The target is an NAD(P)-dependent oxidoreductase from Nocardioides, or possibly one domain of it.

Target sequence: MRIGLLGATGGSGSALLSLALEAGHEVAVVARRPEAVTTTHPRLAVVAGDATDAAALAAGLEGTDVVVDLVGVSGLLAARRGTDVYSRSASALIEAAPAAGFRRVVLVTSGGVVDQPGDGWFYTHVLKRHFLEPTYRDMRLAESRLRESSLEWTFVRPGYLTGDRQRTDYRVAIDRPLDDDGSLSRWSLAHAILHRALPDDAAGHALAVAT

Starting binder sequence: MEPYEEIIREILRLLREVFPDISEEEVEEVLEEFKEGYEKMKEMGFTEEEIKEDLENVIKFLRRLLAQKQ

Backbone model:
């Protein structure tokens, strides 16, 4: 298939780019700094653009079957300050979709957008509230906008992104949180997107993913 | 002195390491929320051991974040 990819220069995005090309997919990347995408491949197109700019997305994602949105803040300090990038990117995709022709979006957010049983009380009601909620609020807004749109959406909600192990035995919970806290490598997130989120049976579902 | 106060003190120390830009006003707010949360969990019927374990899981989380900065 032809996969549109936002956030390709991040660790999960670069992993997904490699895995998708190896699997025989075409990939269209929209990146603010296209020169940071060092991969060269006959089935890869890289276009300059901001993920929050609907006109740039309409042009760069033309003819894609599905768009994977991996745009987000980098690092915990940036997450603490909050962001509007998730909701703005979701809105830009919704606006771009008629002209670009894609009907399907996979949005990566976080397990933190809902309360998780394994997080405990103090993490949930004190730590998350003080340090992570501004970003989780934007992620929830992005999900809400996609739910209200005509697009076929899948949400991927990874555990804490850490490590470099290339595991395929991660757990996936459909439309519910996982029972405990968990982590996920960026490579394993990319693998889960390719094998669990992109298939048609994931449309209309939220996938909690962790090892 | 209550054992949970030592755990909260360690949490605040770790918060300063994880978030170097944290203000003392934020630290004080977090401290008060931990104290209020402790009392709320007791009212909800949690045992002292359950509350301590919950607080220790916050320490584990913060230590994981610090390990990632290395």
């Amino acid at each position: 298939m032809r996969i549109g990819l936002l956030g390709a220069t991040g660790g999960s995005g670069s992993a997904l780019l490699s895995l998708a090309l190896e699997a025989g997919h075409e990939v269209a990347v929209v990146a603010r700094r296209p020169e940071a995408v060092t991969t060269t491949h006959p089935r890869l197109a890289v276009v300059a653009g901001d993920a929050t700019d609907a006109a740039a997305l309409a042009a760069g994602l033309e003819g894609t079957d599905v768009v994977v949105d991996l745009v987000g803040v980098s690092g915990l300090l940036a997450a603490r300050r909050g962001t509007d990038v998730y909701s703005r990117s979701a809105s830009a995709l919704i606006e771009a979709a008629p002209a670009a022709g894609f009907r399907r979006v996979v949005l990566v957010t976080s397990g933190g957008v809902v309360d998780q049983p394994g997080d405990g009380w103090f993490y949930t009601h004190v730590l998350k509230r003080h340090f992570l909620e501004p970003t989780y609020r934007d992620m929830r807004l992005a999900e809400s906008r996609l739910r209200e749109s005509s697009l076929e959406w899948t949400f991927v909600r990874p555990g804490y992104l850490t490590g470099d192990r290339q595991r395929t035995d991660y757990r996936v919970a459909i439309d519910r949180p996982l029972d405990d806290d968990g982590s996920l490598s960026r490579w394993s997130l990319a693998h889960a997107i390719l094998h669990r989120a992109l298939p048609d049976d994931a449309a209309g579902h939220a996938l909690a993913v962790a090892t | 002195m209550e054992p949970y106060e030592e755990i909260i003190r360690e949490i605040l120390r770790l918060l300063r390491e994880v978030f170097p830009d944290i203000s003392e006003e934020e630290v004080e707010e977090v401290l008060e929320e931990f104290k209020e949360g402790y009392e709320k969990m007791k009212e909800m019927g949690f045992t002292e051991e359950e509350i301590k374990e919950d607080l220790e899981n916050v320490i584990k989380f913060l230590r994981r974040l610090l390990a990632q900065k290395q």

All structures and effects on binding described here were computed by a prediction model, not measured in a laboratory.

## Step 1: Y38R

The binder mutation Y38R was predicted to be harmless but no improvement, and the starting design was kept. Tyrosine in the binder's second helix only grazed target F122, as did arginine. Such marginal contact probably explains why an aromatic ring could give way to a charged chain.

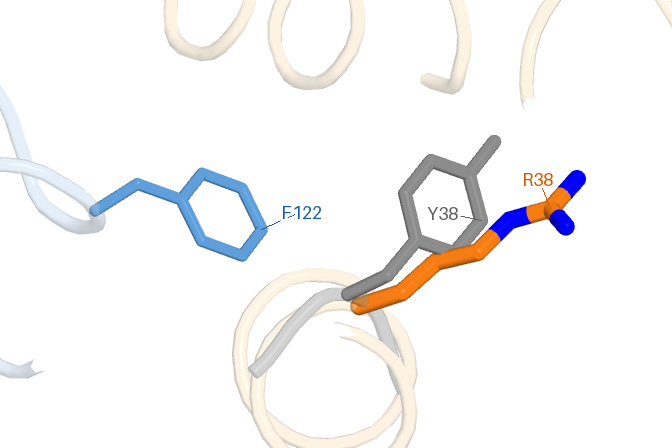
Y38R near target F122, with the old side chain gray, the new one orange and target residues blue, as in all close-ups. Here and below, any dashes link polar atoms that lie close in one sampled model; the text goes by what most predictions agree on, which may be fewer bonds.

## Step 2: E33R, R64L, L65M

Together, E33R, R64L and L65M were predicted to stabilize the complex, and this became the best design so far. In the third helix, leucine at 65 had touched target L76 and Y160, and the longer, flexible methionine also reached L127 and L132. R64L exchanged a salt bridge with target D181 for nonpolar contact with Y160.

In the second helix, E33R stayed against target V126 but lost a hydrogen bond to H130, which binder E26 now bonded instead. Fuller hydrophobic packing may have driven the gain, though no mutation was tested alone.

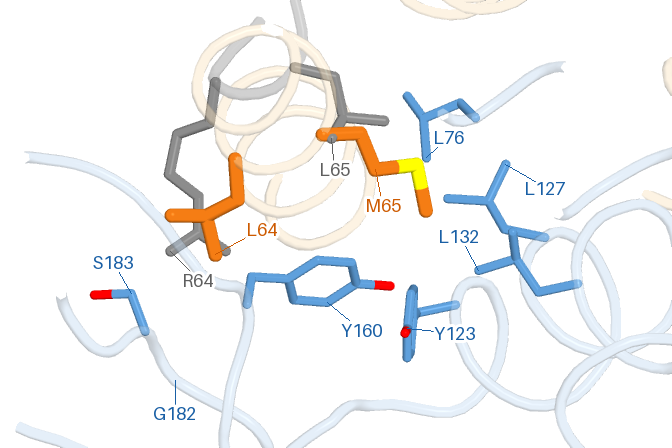
L65M and R64L among target L76, L127, L132 and Y160.

## Step 3: L55R, L64M

Computed binding dropped sharply with L55R and L64M, and both were discarded. Methionine at 64 kept leucine's contact with target Y160, and arginine at 55, also in the third helix, still met target F122. Placing a charge in that nonpolar setting is the likelier cause, although the pair was not separated.

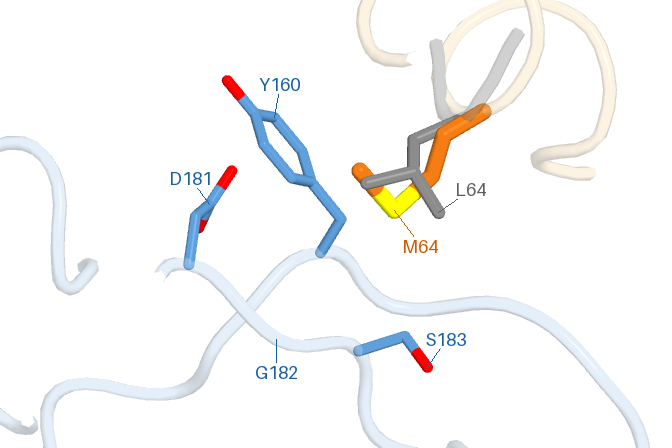
L64M beside target Y160, D181, G182 and S183.

## Step 4: D21E, I22K, K69E

The combination of D21E, I22K and K69E was predicted to be harmful and was dropped. In the binder's first loop, D21 had touched target L77 and formed a salt bridge with R80, whereas glutamate merely rested against R80. I22K put a charged residue in place of a hydrophobic one against target F131. Near the binder's C-terminus, K69E lost contact with target L76. Any of these could have contributed.

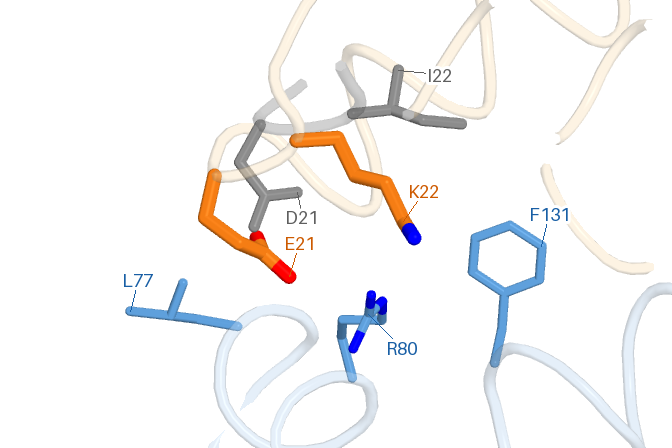
D21E and I22K near target L77, R80 and F131.

## Step 5: F19Y, D54T

F19Y with D54T was predicted to destabilize the complex severely, so neither was kept. The variant could not be placed reliably on the target, leaving its contacts unknown. Previously, loop residue F19 had lain against target L76, R80 and F131, while D54 in the third helix had hydrogen-bonded to the backbone of target W121 and F122. Tyrosine's added hydroxyl or threonine's branched shape may have fitted poorly.

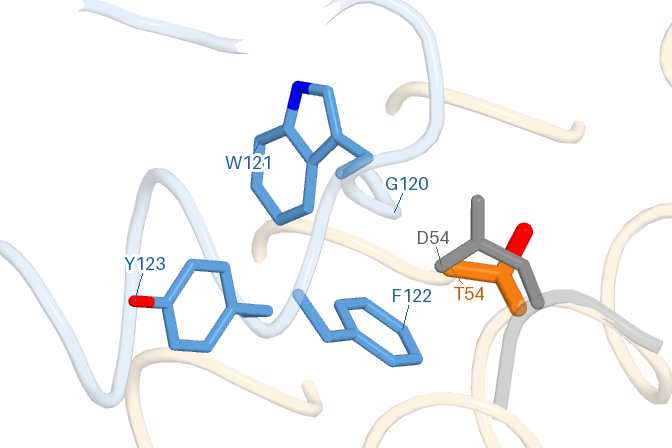
D54T beside target G120, W121, F122 and Y123.

## Step 6: L15I

With L15I, computed binding stayed about level, and the step 2 design remained the best so far. Leucine in the first helix had touched target F131, and isoleucine touched L127 as well. The swap preserved size and hydrophobicity, and the added contact brought no clear benefit in this design.

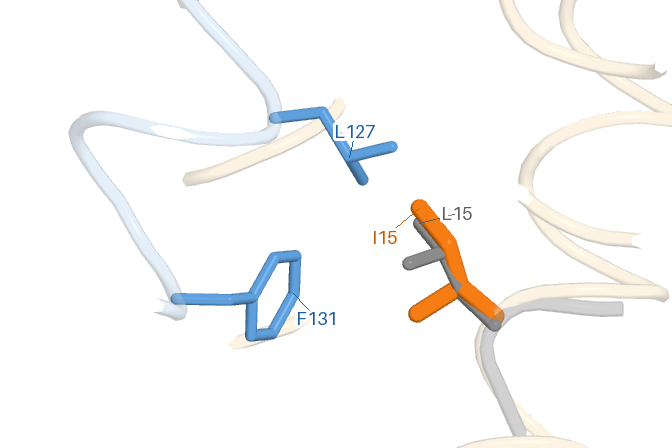
L15I next to target L127 and F131.

## Step 7: D54E, L62M

Pairing D54E with L62M sent computed binding far down, and the pair was rejected. Glutamate kept aspartate's hydrogen bond to the backbone of target W121 but lost the one to F122. Methionine at 62 lay against target L127, as leucine had. Since the charge at 54 was unchanged, the extra length may have spoiled a close fit to the backbone, though L62M could share the blame.

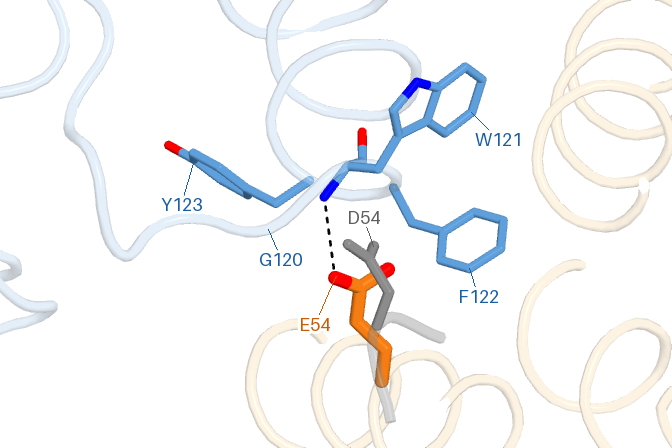
D54E alongside target G120, W121, F122 and Y123.

## Step 8: D54S, F61H

D54S and F61H were jointly predicted to be helpful, giving a new best design so far. Serine lost some of aspartate's packing but preserved the hydrogen bonds to the backbone of target W121 and F122, so those bonds needed no charge.

Further along the third helix, F61 had rested against target D119, Y123 and Y160. Histidine still lay against the tyrosines and added hydrogen bonds to D119 and Y160. A polar ring plausibly suits this partly polar site, but the gain belongs to the pair.

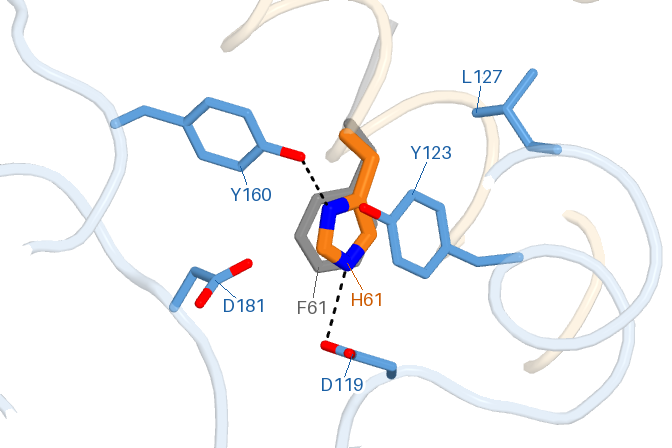
F61H among target D119, Y123, Y160 and D181.

## Step 9: F19D, L62Y

A large loss of computed binding followed F19D and L62Y, which were set aside. No dependable bound arrangement emerged, so only the earlier contacts offer clues. F19 had covered target R80 and F131, and L62 had met target L127. Aspartate removed a broad nonpolar surface, while tyrosine may have been too bulky at 62. As in step 5, the pose became uncertain when F19 changed, but again a second mutation was present.

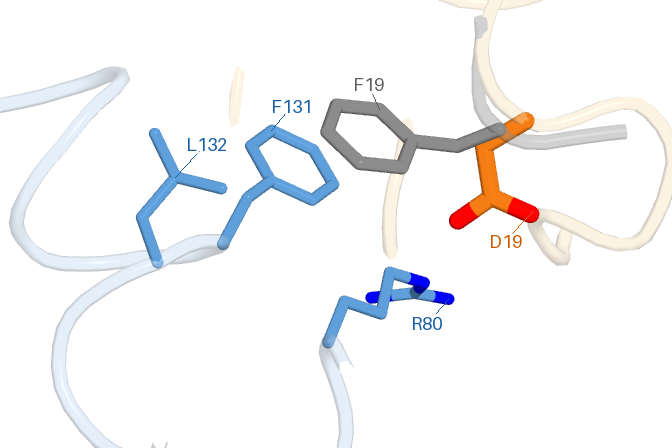
F19D near target R80, F131 and L132, with the variant laid onto the earlier design's pose.

## Step 10: K40R, I51A, L55M

K40R, I51A and L55M were predicted to destabilize the complex and were not carried forward. Lysine and arginine at 40 both only brushed target W121. In the third helix, methionine at 55 maintained leucine's contact with target F122, but alanine at 51 hardly reached the ring that isoleucine had lain against. Thinner cover around F122 is a reasonable, unproven explanation.

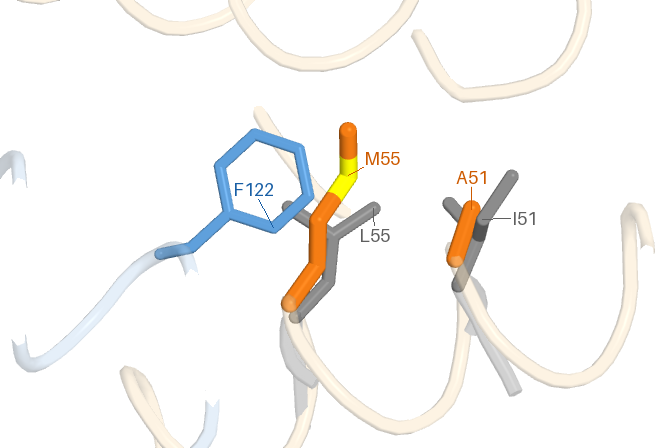
L55M and I51A around target F122.

## Step 11: F34N, M65G

F34N together with M65G was predicted to be very harmful, and the step 8 design stayed in place. In the second helix, F34 had spanned target F122 and V126, while the smaller, polar asparagine reached only F122. M65 had nestled among target L77, L132 and Y160, but glycine just skimmed L76 and Y160. Both mutations removed hydrophobic surface, and glycine may also have loosened the helix.

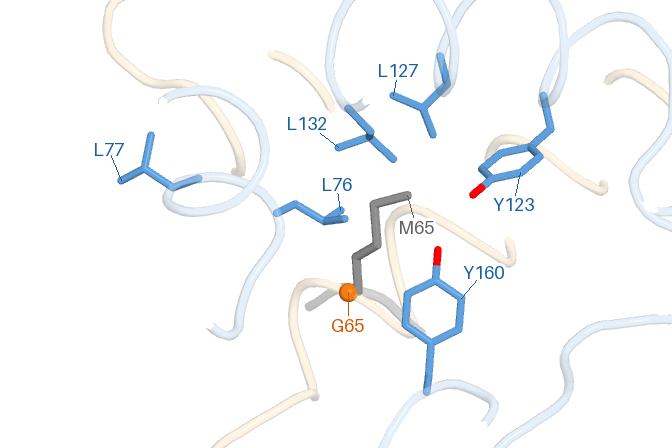
M65G facing target L76, L77, L132 and Y160.

## Step 12: E5K

The charge reversal E5K was predicted to be neutral and was not adopted. Neither glutamate nor lysine at this first-helix position made lasting contact with the target, which probably explains why the charge mattered so little.

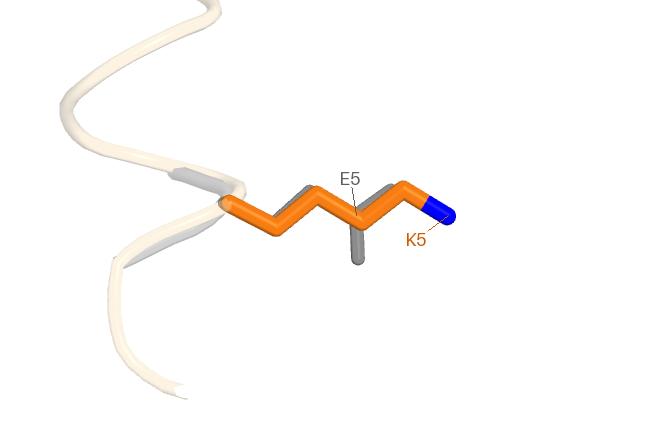
E5K, with no target residue close enough to be drawn.

## Step 13: D21N, M65Y

Computed binding went down when D21N and M65Y were introduced, so both were left behind. D21 had formed salt bridges with target R80 and R81, and neutral asparagine no longer engaged the target. Tyrosine at 65 touched target L77, L132 and Y160, just as methionine had. The lost charge pairing is the more visible cause, although a rigid ring at 65 might also have fitted less well.

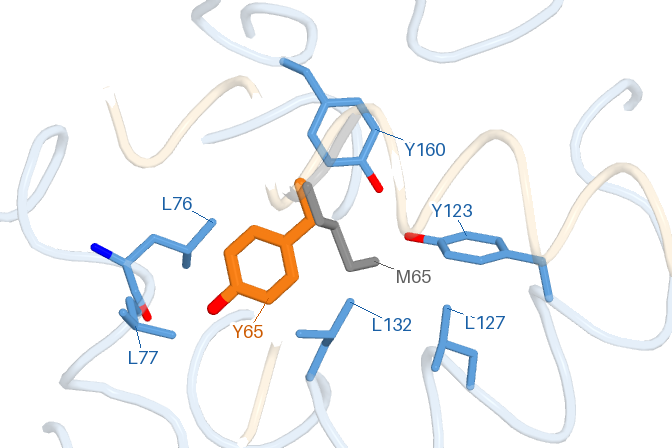
M65Y among target L76, L77, L132 and Y160.

## Step 14: L15I

Applied to the step 8 design, L15I was predicted to stabilize the complex, and this became the best design so far. Isoleucine again added target L127 to leucine's contact with F131. This time, binder E26 also regained its hydrogen bond to target H130, and binder E29 and V30 settled against that histidine, while binder R33 left target V126.

The same mutation had been neutral in step 6, when E26 and V30 already contacted H130. Its benefit may therefore have come from restoring contacts lost in step 8, a reason to retest mutations as a design changes.

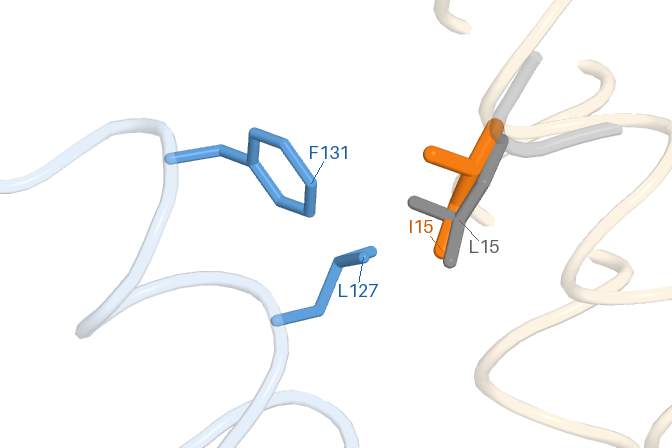
L15I beside target L127 and F131.

## Step 15: V58I, K60R

Though chemically conservative, V58I and K60R were predicted to destabilize the complex greatly and were discarded. Isoleucine touched target F122 and Y123 as valine had, and arginine faintly reached target G118 where lysine had made no lasting contact. Nearby, binder H61 lost packing against target D119, and binder M65 against target L132. Extra bulk at 58 may have nudged the third helix, but the contacts do not fully explain so large a loss.

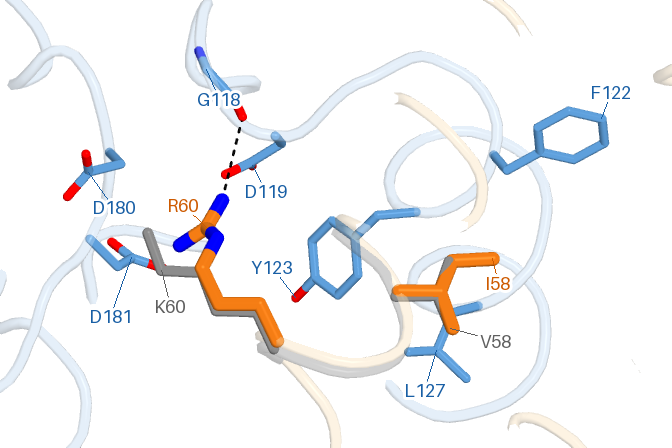
V58I and K60R near target G118, D119, F122 and Y123.

## Step 16: L55G

On its own, L55G was predicted to be harmful, and leucine was retained. Leucine had pressed against target F122, which glycine scarcely reached, and binder H61 lost packing against target D119. Lost nonpolar contact and a more flexible helix are both plausible causes. Variants carrying arginine or methionine here had also lost ground, consistent with a preference for leucine.

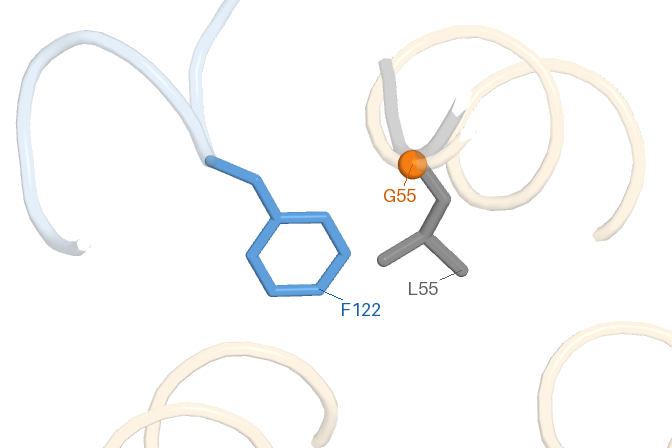
L55G next to target F122.

## Step 17: M41W, L64F, Q68Y

Computed binding fell steeply with M41W, L64F and Q68Y, and none was kept. Tryptophan at 41, like methionine, touched target W121 and F122. Phenylalanine at 64 extended beyond target Y160 to G182 and S183. Tyrosine at 68 reached target G75 and L76 but lost glutamine's hydrogen bonds with target L161 and R186. Binder S54 also lost its bond to the backbone of target F122. The larger rings may have crowded the interface, gaining contact at the expense of hydrogen bonds.

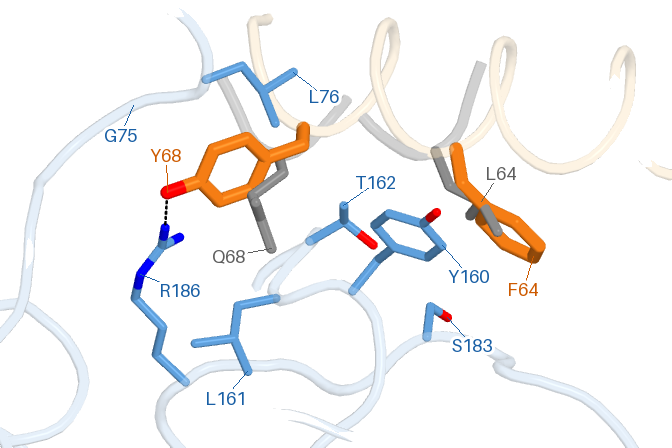
Q68Y and L64F near target G75, L76, Y160, L161 and R186.

## What the predictions favor

The best design overall came from step 14 and carried L15I, E33R, D54S, F61H, R64L and L65M. Its computed binding was far above that of the starting design, and its interface was predicted with confidence.

Final binder sequence: MEPYEEIIREILRLIREVFPDISEEEVEEVLERFKEGYEKMKEMGFTEEEIKESLENVIKHLRLMLAQKQ

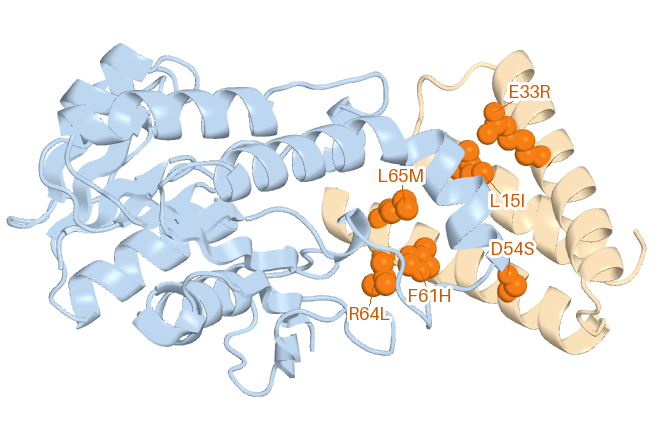
The whole final complex, with the target pale blue, the binder pale orange and side chains that differ from the start as orange spheres.

The predictions favor a close-fitting hydrophobic core. Binder F34, M41, I51, L55 and V58 surrounded target F122, while binder I15, F19, I22, V30 and L62 covered target F131 and L127. Leucine at 64 and flexible methionine at 65 suited target Y160 and, for M65, the adjacent leucines.

Around that core, they favor well-matched polar groups: a small serine at 54 for the backbone of target W121 and F122, histidine at 61 for target D119 and Y160, and glutamine at 68 for the backbone of target L161. Acidic residues at 21 and 26 suited the area around target R80, with E26 also bonding to target H130. Binder positions 5 and 38 tolerated the changes tried.

The changes to avoid appear to be adding charge to the core, shrinking its side chains, replacing F19, lengthening residue 54 and crowding the interface with larger rings. Most of these were tested only in combination, so the overall pattern is firmer than the verdict on any single mutation.